# Tuning a minibinder against a BrnT family toxin

The starting design is an 85-residue minibinder, with a long N-terminal loop and three helices, modelled against a BrnT family toxin from Cyanophyceae. Every structure and every verdict on binding here comes from computation, not from experiment.

Target sequence: MFPLQKEAEMVFFDPLAIHDLDPGCITEERFIAVGMGNMGSLLVVIYTLRGEVIRLISARRATKQERKTYEKGI

Starting binder: QDLRDLENFFLGPLGLDGDPRDAWAAALLARTGSPEEAERVFRRNYARIAAGYERLIRRSRSPRYRALVRRALEALRRYKRELDQ

Co-folded model of the target and the binder:
């Protein structure tokens, strides 16, 4: 379990979350979700599919630039 | 995370397995406070979300992930058509 994991799970309930491919890992396909956690923080969550589950790899708070991109839709 | 739980997480906000208004109502109470504002926010974001889903479907190497996102895109497009009627 990593920091912010419980908050990061809430990103998957954000209908405005931005999902994209993460090019940062060659050995497995990973994805990025940018969306709101349950404490009002905008998070960047890296995840992958492992078998039949989504595995959360890491989470961090979004940068100012990432927040501006997300906020274009607000 | 159990796959059933994560499918509900990924697809649940679009109302694929339940009442779409319930999914949007939860997000909207956090953001807008009104159904009219909720529709406006959805319409403002529709093109970006759809384009993102289309990109994932084109580029992902995982057939299962592509199928999941395709279902989400189909639901998104259906909801948009219903709002436009």
């Amino acid at each position: 379990m990593f920091p912010l994991q419980k908050e990061a799970e809430m990103v998957f309930f954000d209908p405005l979350a931005i999902h994209d491919l993460d090019p940062g890992c060659i050995t497995e396909e990973r994805f990025i979700a940018v969306g709101m956690g349950n404490m009002g923080s905008l998070l960047v969550v890296i995840y992958t599919l492992r078998g039949e589950v989504i595995r959360l790899i890491s989470a961090r708070r979004a940068t100012k630039q990432e927040r501006k991109t997300y906020e274009k839709g607000i | 995370q159990d796959l059933r739980d994560l499918e509900n997480f990924f697809l649940g906000p679009l109302g694929l397995d339940g009442d779409p208004r319930d999914a949007w109502a939860a997000a909207l109470l956090a953001r807008t406070g009104s159904p009219e504002e909720a529709e406006r926010v959805f319409r403002r974001n529709y093109a970006r979300i759809a384009a993102g889903y289309e990109r994932l479907i084109r580029r992902s190497r995982s057939p299962r992930y592509r199928a999941l996102v395709r279902r989400a895109l189909e639901a998104l497009r259906r909801y948009k058509r219903e709002l436009d009627q």

The binder's opening loop lies over target Phe12, Phe13, Val53 and Ile54. Helix 1 covers target Pro15, helix 2 runs along target Leu16 to Leu21, and helix 3 sets Tyr65 against target Phe31, Tyr47 and Leu49.

Each candidate modifies the current lead, the best design so far, and is compared with it. Residues belong to the binder unless marked as the target's.

## Tyr65His

Tyr65 touches target Phe31 and Leu49 and hydrogen-bonds to target Tyr47. What does histidine do in its place?

Result: Predicted affinity falls. His65 keeps both hydrophobic contacts but loses the hydrogen bond, probably because it is too short.

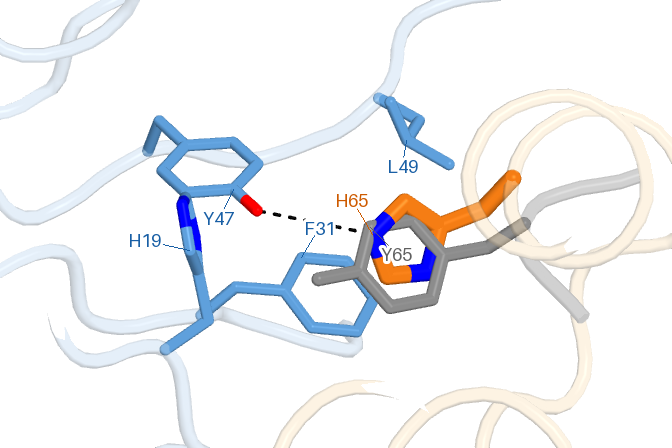
Tyr65His, with the old side chain gray, the new one orange, and target His19, Phe31, Tyr47 and Leu49 blue. In every panel, a dashed line is a polar contact in that particular model; the text follows the consensus of the predictions, so the two can differ.

## Leu6Ala/Arg55Glu/Leu56Ala/Ser62Pro

Leu6 touches target Ile54, Arg55 pairs with target Asp20, Leu56 covers target His19 to Leu21, and the Ser62 backbone hydrogen-bonds to target Glu29. What if all four change?

Result: This is predicted to be very damaging, and no reliable binding arrangement emerges. Lost packing, repulsion from target Asp20 and proline's lack of a backbone NH could each contribute.

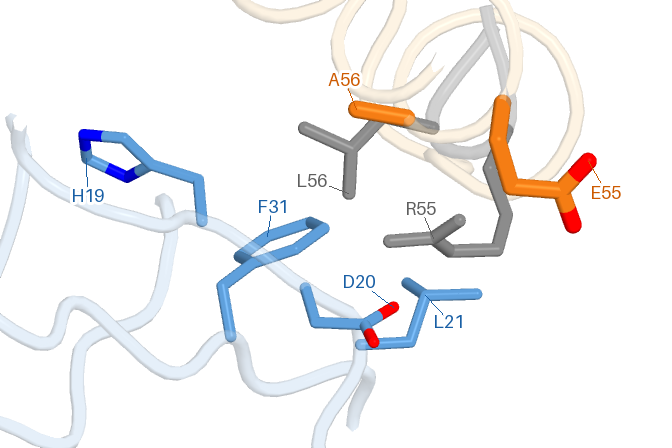
Leu56Ala and Arg55Glu overlaid on the lead's pose, near target His19, Asp20 and Leu21.

## Arg31Trp/Arg48Phe/Leu56His

Arg31 bonds to target Asp14 and Tyr70, Arg48 to the backbone of target Leu16, and Leu56 rests on target His19 to Leu21. How do aromatic rings fare here?

Result: The candidate is a far poorer predicted binder, with no trustworthy placement. The rings presumably cannot reproduce the arginines' polar contacts, though His56 may share the blame.

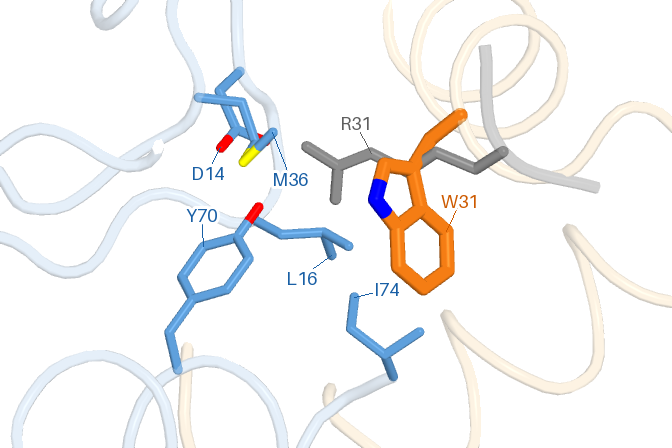
Arg31Trp overlaid on the lead's pose, near target Asp14, Leu16 and Tyr70.

## Glu7Pro/Phe9Pro/Asn45Ser/Tyr65Phe

Glu7 has no regular partner, Phe9 touches target Phe12 and Phe13, Asn45 meets target Leu16 and Gly73, and Tyr65 bonds to target Tyr47. What follows from these substitutions?

Result: They are predicted to weaken binding. The prolines contact both target phenylalanines, but Ser45 leaves target Leu16 and Phe65 cannot hydrogen-bond to target Tyr47. Either loss may matter.

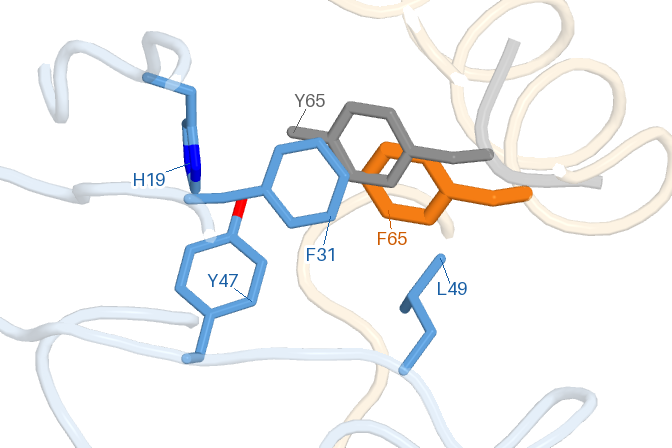
Tyr65Phe beside target Phe31, Tyr47 and Leu49.

## Tyr65Pro

Can proline take over from the tyrosine that faces target Phe31, Tyr47 and Leu49?

Result: Predicted affinity falls sharply, and the binder's position becomes uncertain. Proline removes both the aromatic ring and the hydroxyl, and may also distort helix 3.

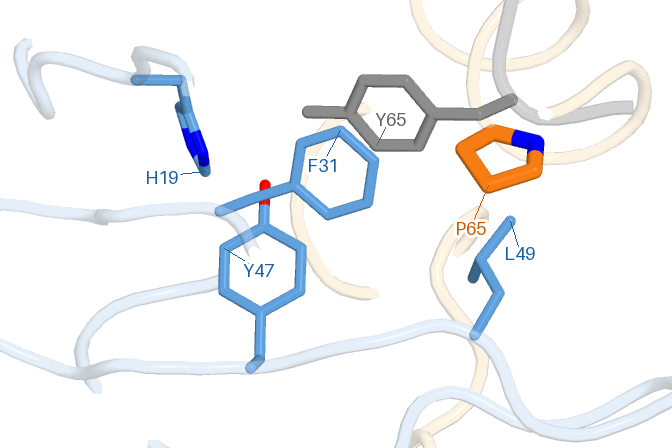
Tyr65Pro overlaid on the lead's pose, near target Phe31, Tyr47 and Leu49.

## Phe9Pro/Glu36Ala/Arg64Glu/Tyr65Phe

Phe9 lies on target Phe12 and Phe13, Glu36 has no lasting contact, Arg64 grazes target Gly51 and Glu52, and Tyr65 bonds to target Tyr47. How does this combination compare?

Result: It is inferior by the score. Pro9 trades the target phenylalanines for target Ile54, Glu64 sits against the like-charged target Glu52, and Phe65 loses the hydrogen bond. All are plausible costs.

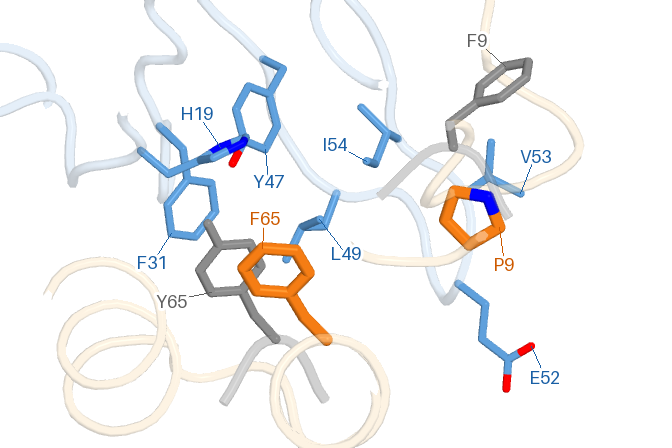
Tyr65Phe and Phe9Pro with target Phe31, Tyr47, Leu49 and Ile54.

## Leu3Phe/Arg44Ala/Arg55Tyr/Tyr65Phe

Leu3 touches target Val53, Arg44 bonds to the backbone of target Ile74, Arg55 pairs with target Asp20, and Tyr65 bonds to target Tyr47. What does a more hydrophobic set bring?

Result: It is predicted to weaken binding greatly, leaving no dependable model of the complex. Removing several polar contacts together is a likely cause.

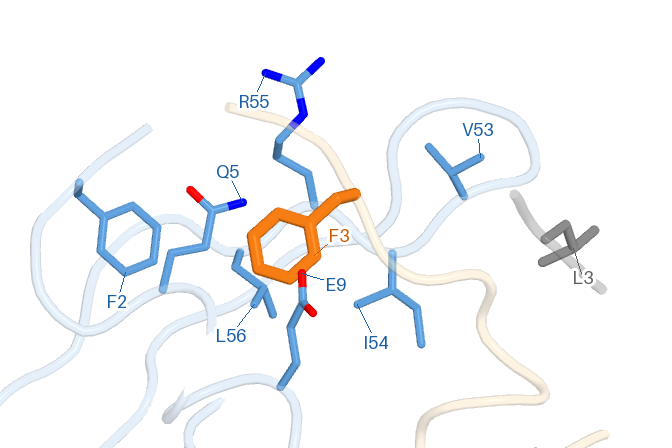
Leu3Phe overlaid on the lead's pose, near target Glu9, Val53 and Ile54.

## Arg64Lys

Arg64 only brushes target Gly51 and Glu52. Does a different positive side chain matter?

Result: Lysine is predicted to be tolerated, with about the same standing, and the lead stays. Lys64 forms a salt bridge with target Glu52, perhaps too exposed to add much, while Pro13 leaves target Phe13.

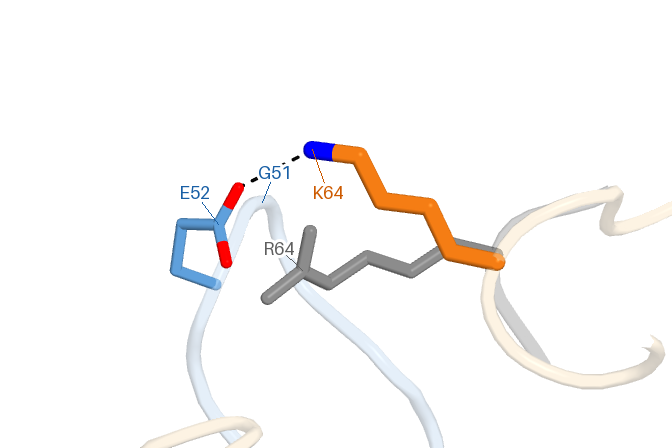
Arg64Lys beside target Gly51 and Glu52.

## Ile49Leu

Ile49, in helix 2, rests against target Leu16. What happens when its side-chain branch moves one carbon outward?

Result: Predicted affinity rises, and this becomes the current lead. Leu49 still touches target Leu16, and Leu3 gains contact with target Phe12. The contacts give no clear explanation, though leucine's greater preference for helices may help.

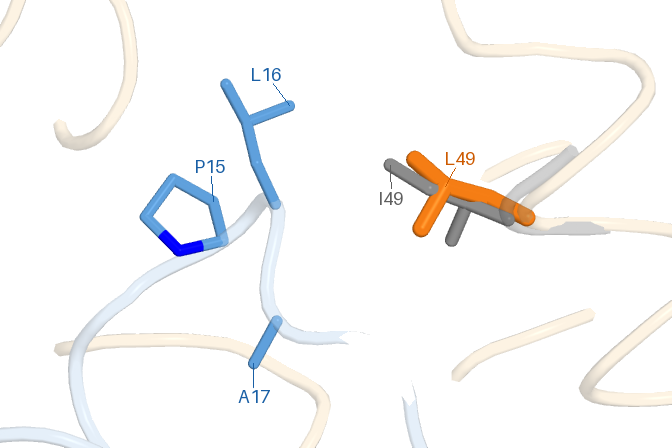
Ile49Leu with target Pro15, Leu16 and Ala17.

## Tyr65Phe

In the new lead, Tyr65 still hydrogen-bonds to target Tyr47. What is the effect of removing only its hydroxyl?

Result: The candidate is a poorer predicted binder. Phe65 stays on target Phe31 and Leu49 but loses target Tyr47. As with histidine, this suggests that the hydrogen bond is useful.

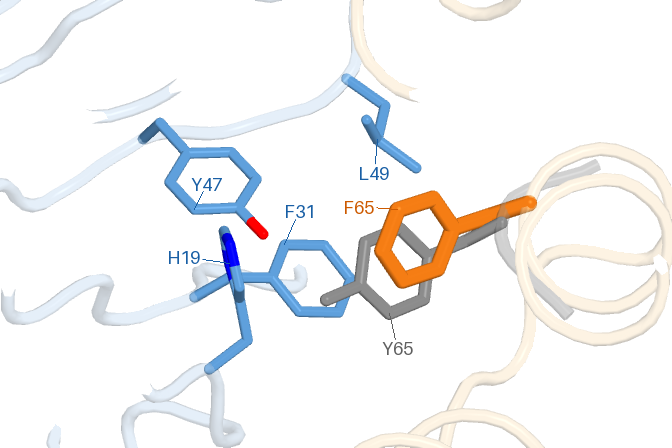
Tyr65Phe among target His19, Phe31, Tyr47 and Leu49.

## Leu3Phe/Arg31Tyr/Ser60Gly

Leu3 now touches target Glu9, Phe12 and Ile54, Arg31 bonds to target Asp14 and Tyr70, and Ser60 to target Glu29. How do two rings and a glycine perform?

Result: They are predicted to be damaging. Phe3 shifts to target Leu56, Tyr31 keeps the bond to target Tyr70 without the salt bridge, and Gly60 loses its hydrogen bond. The cost may be shared.

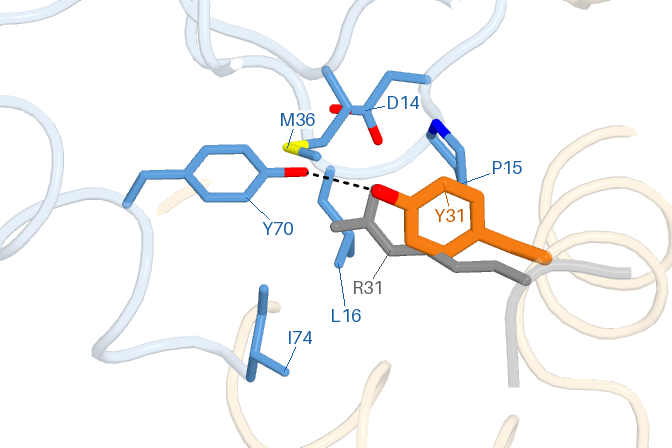
Arg31Tyr with target Asp14, Pro15, Leu16 and Tyr70.

## Arg31Ala/Arg59Ile/Arg64Glu

In the current lead, Arg31 and Arg64 form salt bridges with target Asp14 and Glu52, and Arg59 leans on target Leu21. What if all three arginines go?

Result: Predicted affinity is about unchanged, so the lead is kept. Both bridges vanish, Glu64 touches target Gly51, and Ile59 still covers target Leu21. The bridges seem dispensable, unless another change offsets their loss.

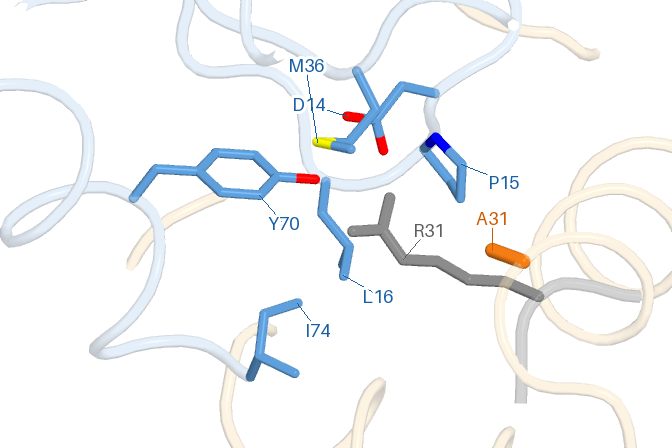
Arg31Ala with target Asp14, Pro15 and Tyr70.

## Gly12Asn/Leu56Val/Arg59Glu

Gly12 skims target Phe13, Leu56 spans target His19 to Leu21, and Arg59 touches target Leu21. Where do these replacements leave the design?

Result: It is far inferior by the score. Val56 reaches only target Asp20, and Asn12 finds no stable partner. Reduced packing is a likely factor, and Glu59, still on target Leu21, may bring unwelcome charge near target Asp20.

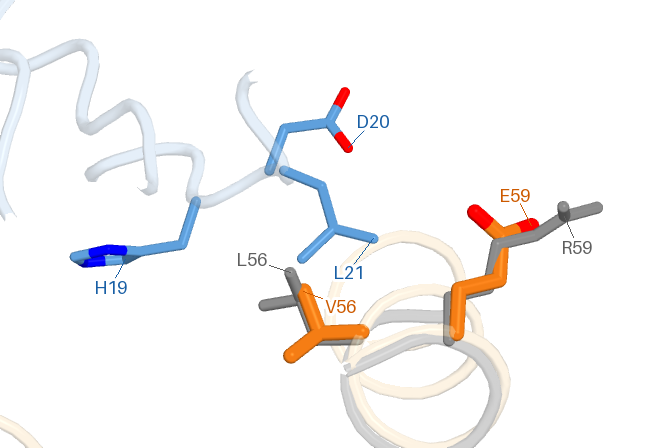
Leu56Val and Arg59Glu against target His19, Asp20 and Leu21.

## Gly52Met/Arg64Glu/Tyr65Phe/Arg78Ala

Gly52 and Arg78 make no consistent target contact, while Arg64 pairs with target Glu52 and Tyr65 bonds to target Tyr47. What is the net effect of changing them?

Result: The set is predicted to be advantageous, and all four substitutions enter the lead. Met52 reaches target Ile18 and His19, Phe65 keeps its packing, Glu64 loses the salt bridge, and Ala78 remains unengaged. Since Tyr65Phe alone is unfavorable, the methionine plausibly outweighs that cost, but no candidate isolates it.

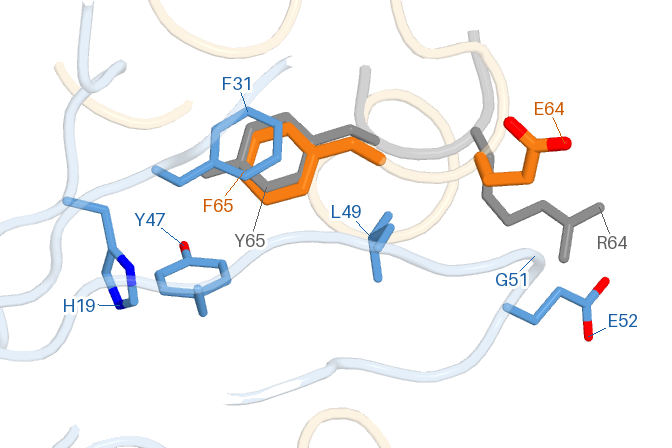
Tyr65Phe and Arg64Glu with target Phe31, Tyr47, Leu49, Gly51 and Glu52.

## Asn8Leu/Leu14Gln/Ala75Ser

Asn8 and Leu14 in the opening loop, and Ala75 in helix 3, all lack a regular target partner. Does replacing them make a difference?

Result: The candidate is a better predicted binder, and all three substitutions carry forward. Leu8 settles on target Phe12 and Ile54, Gln14 meets target Phe13, and Ser75 stays out of contact. Asp5 also gains a salt bridge with target Arg55. Fuller coverage of the hydrophobic patch probably helps.

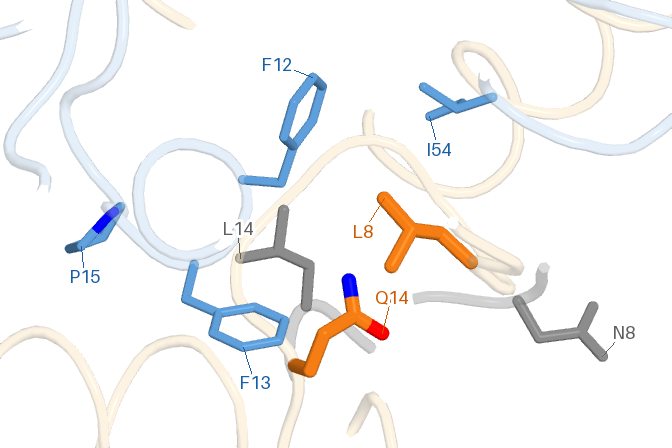
Asn8Leu and Leu14Gln with target Phe12, Phe13, Pro15 and Ile54.

## Arg59Trp

Arg59 lies against target Leu21 at the end of helix 2. How does a broad indole ring compare?

Result: Predicted affinity falls. Trp59 touches the same leucine and adds no partner, while Leu3 and Leu68 lose target Ile57 and Ile54, respectively. The bulk may shift how the binder sits.

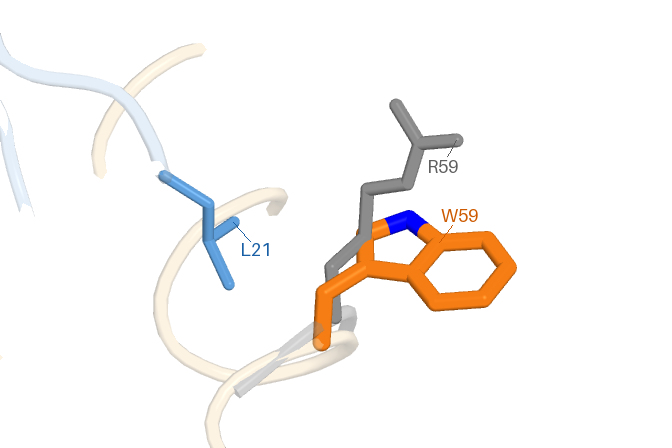
Arg59Trp beside target Leu21.

## Leu28Ile/Leu56Met/Arg59Lys

Leu28 touches target Pro15, Leu56 covers target His19 and Asp20, and Arg59 meets target Leu21. What do three conservative substitutions do?

Result: They are predicted to weaken binding severely. Ile28 and Lys59 keep their partners, but Met56 loses target Asp20 and Phe65 loses target Tyr47. Shape at position 56 may matter, though these modest changes do not fully explain so large a drop.

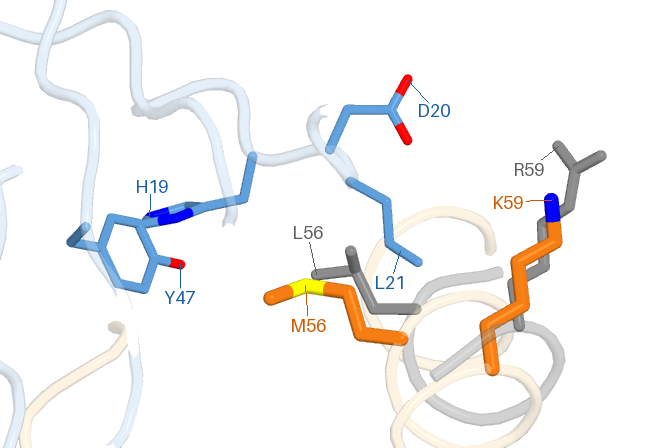
Leu56Met and Arg59Lys with target His19, Asp20, Leu21 and Tyr47.

## The resulting design

The best design carries Asn8Leu/Leu14Gln/Ile49Leu/Gly52Met/Arg64Glu/Tyr65Phe/Ala75Ser/Arg78Ala. It is a far better predicted binder than the start, and its interface is modelled with confidence.

Final binder: QDLRDLELFFLGPQGLDGDPRDAWAAALLARTGSPEEAERVFRRNYARLAAMYERLIRRSRSPEFRALVRRALESLRAYKRELDQ

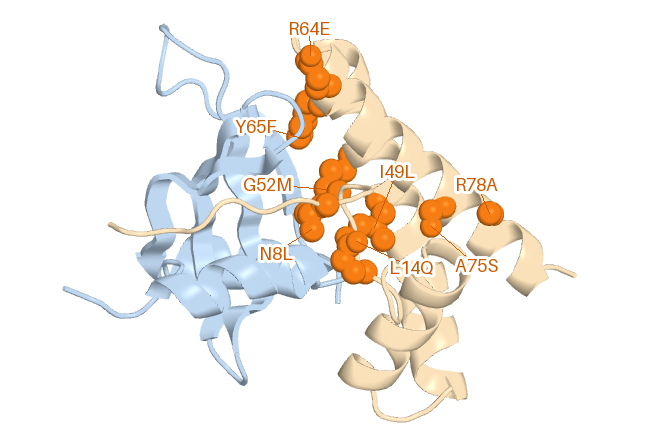
The whole final complex, with the target pale blue, the binder pale orange and the substituted side chains as orange spheres.

## What this target wants from a binder

The predictions favor close hydrophobic packing from helix 2 along target Leu16 to Leu21, with leucine at 49, methionine at 52 and leucine at 56. Only Ile49Leu shows a gain in isolation. Every candidate replacing Leu56 fares far worse, although each also carries other substitutions.

At position 65, they favor a six-membered aromatic ring against target Phe31, Tyr47 and Leu49. Tyrosine beats phenylalanine in the direct comparison, so restoring it is a reasonable, untested next step. In the opening loop, Leu8 and Gln14 accompany a predicted gain and cover target Phe12 and Phe13, while helix 1 keeps nonpolar Trp24, Ala27 and Leu28 on target Pro15.

The favored design also retains polar links: Arg55 to target Asp20, Ser60 to target Glu29, and Arg44, Asn45 and Arg48 to the target backbone. The salt bridges from positions 31 and 64 appear less important.

The predictions argue against proline or histidine at 65, tryptophan at 59, and combinations that place acidic side chains near target Asp20 or strip away several of those retained polar links.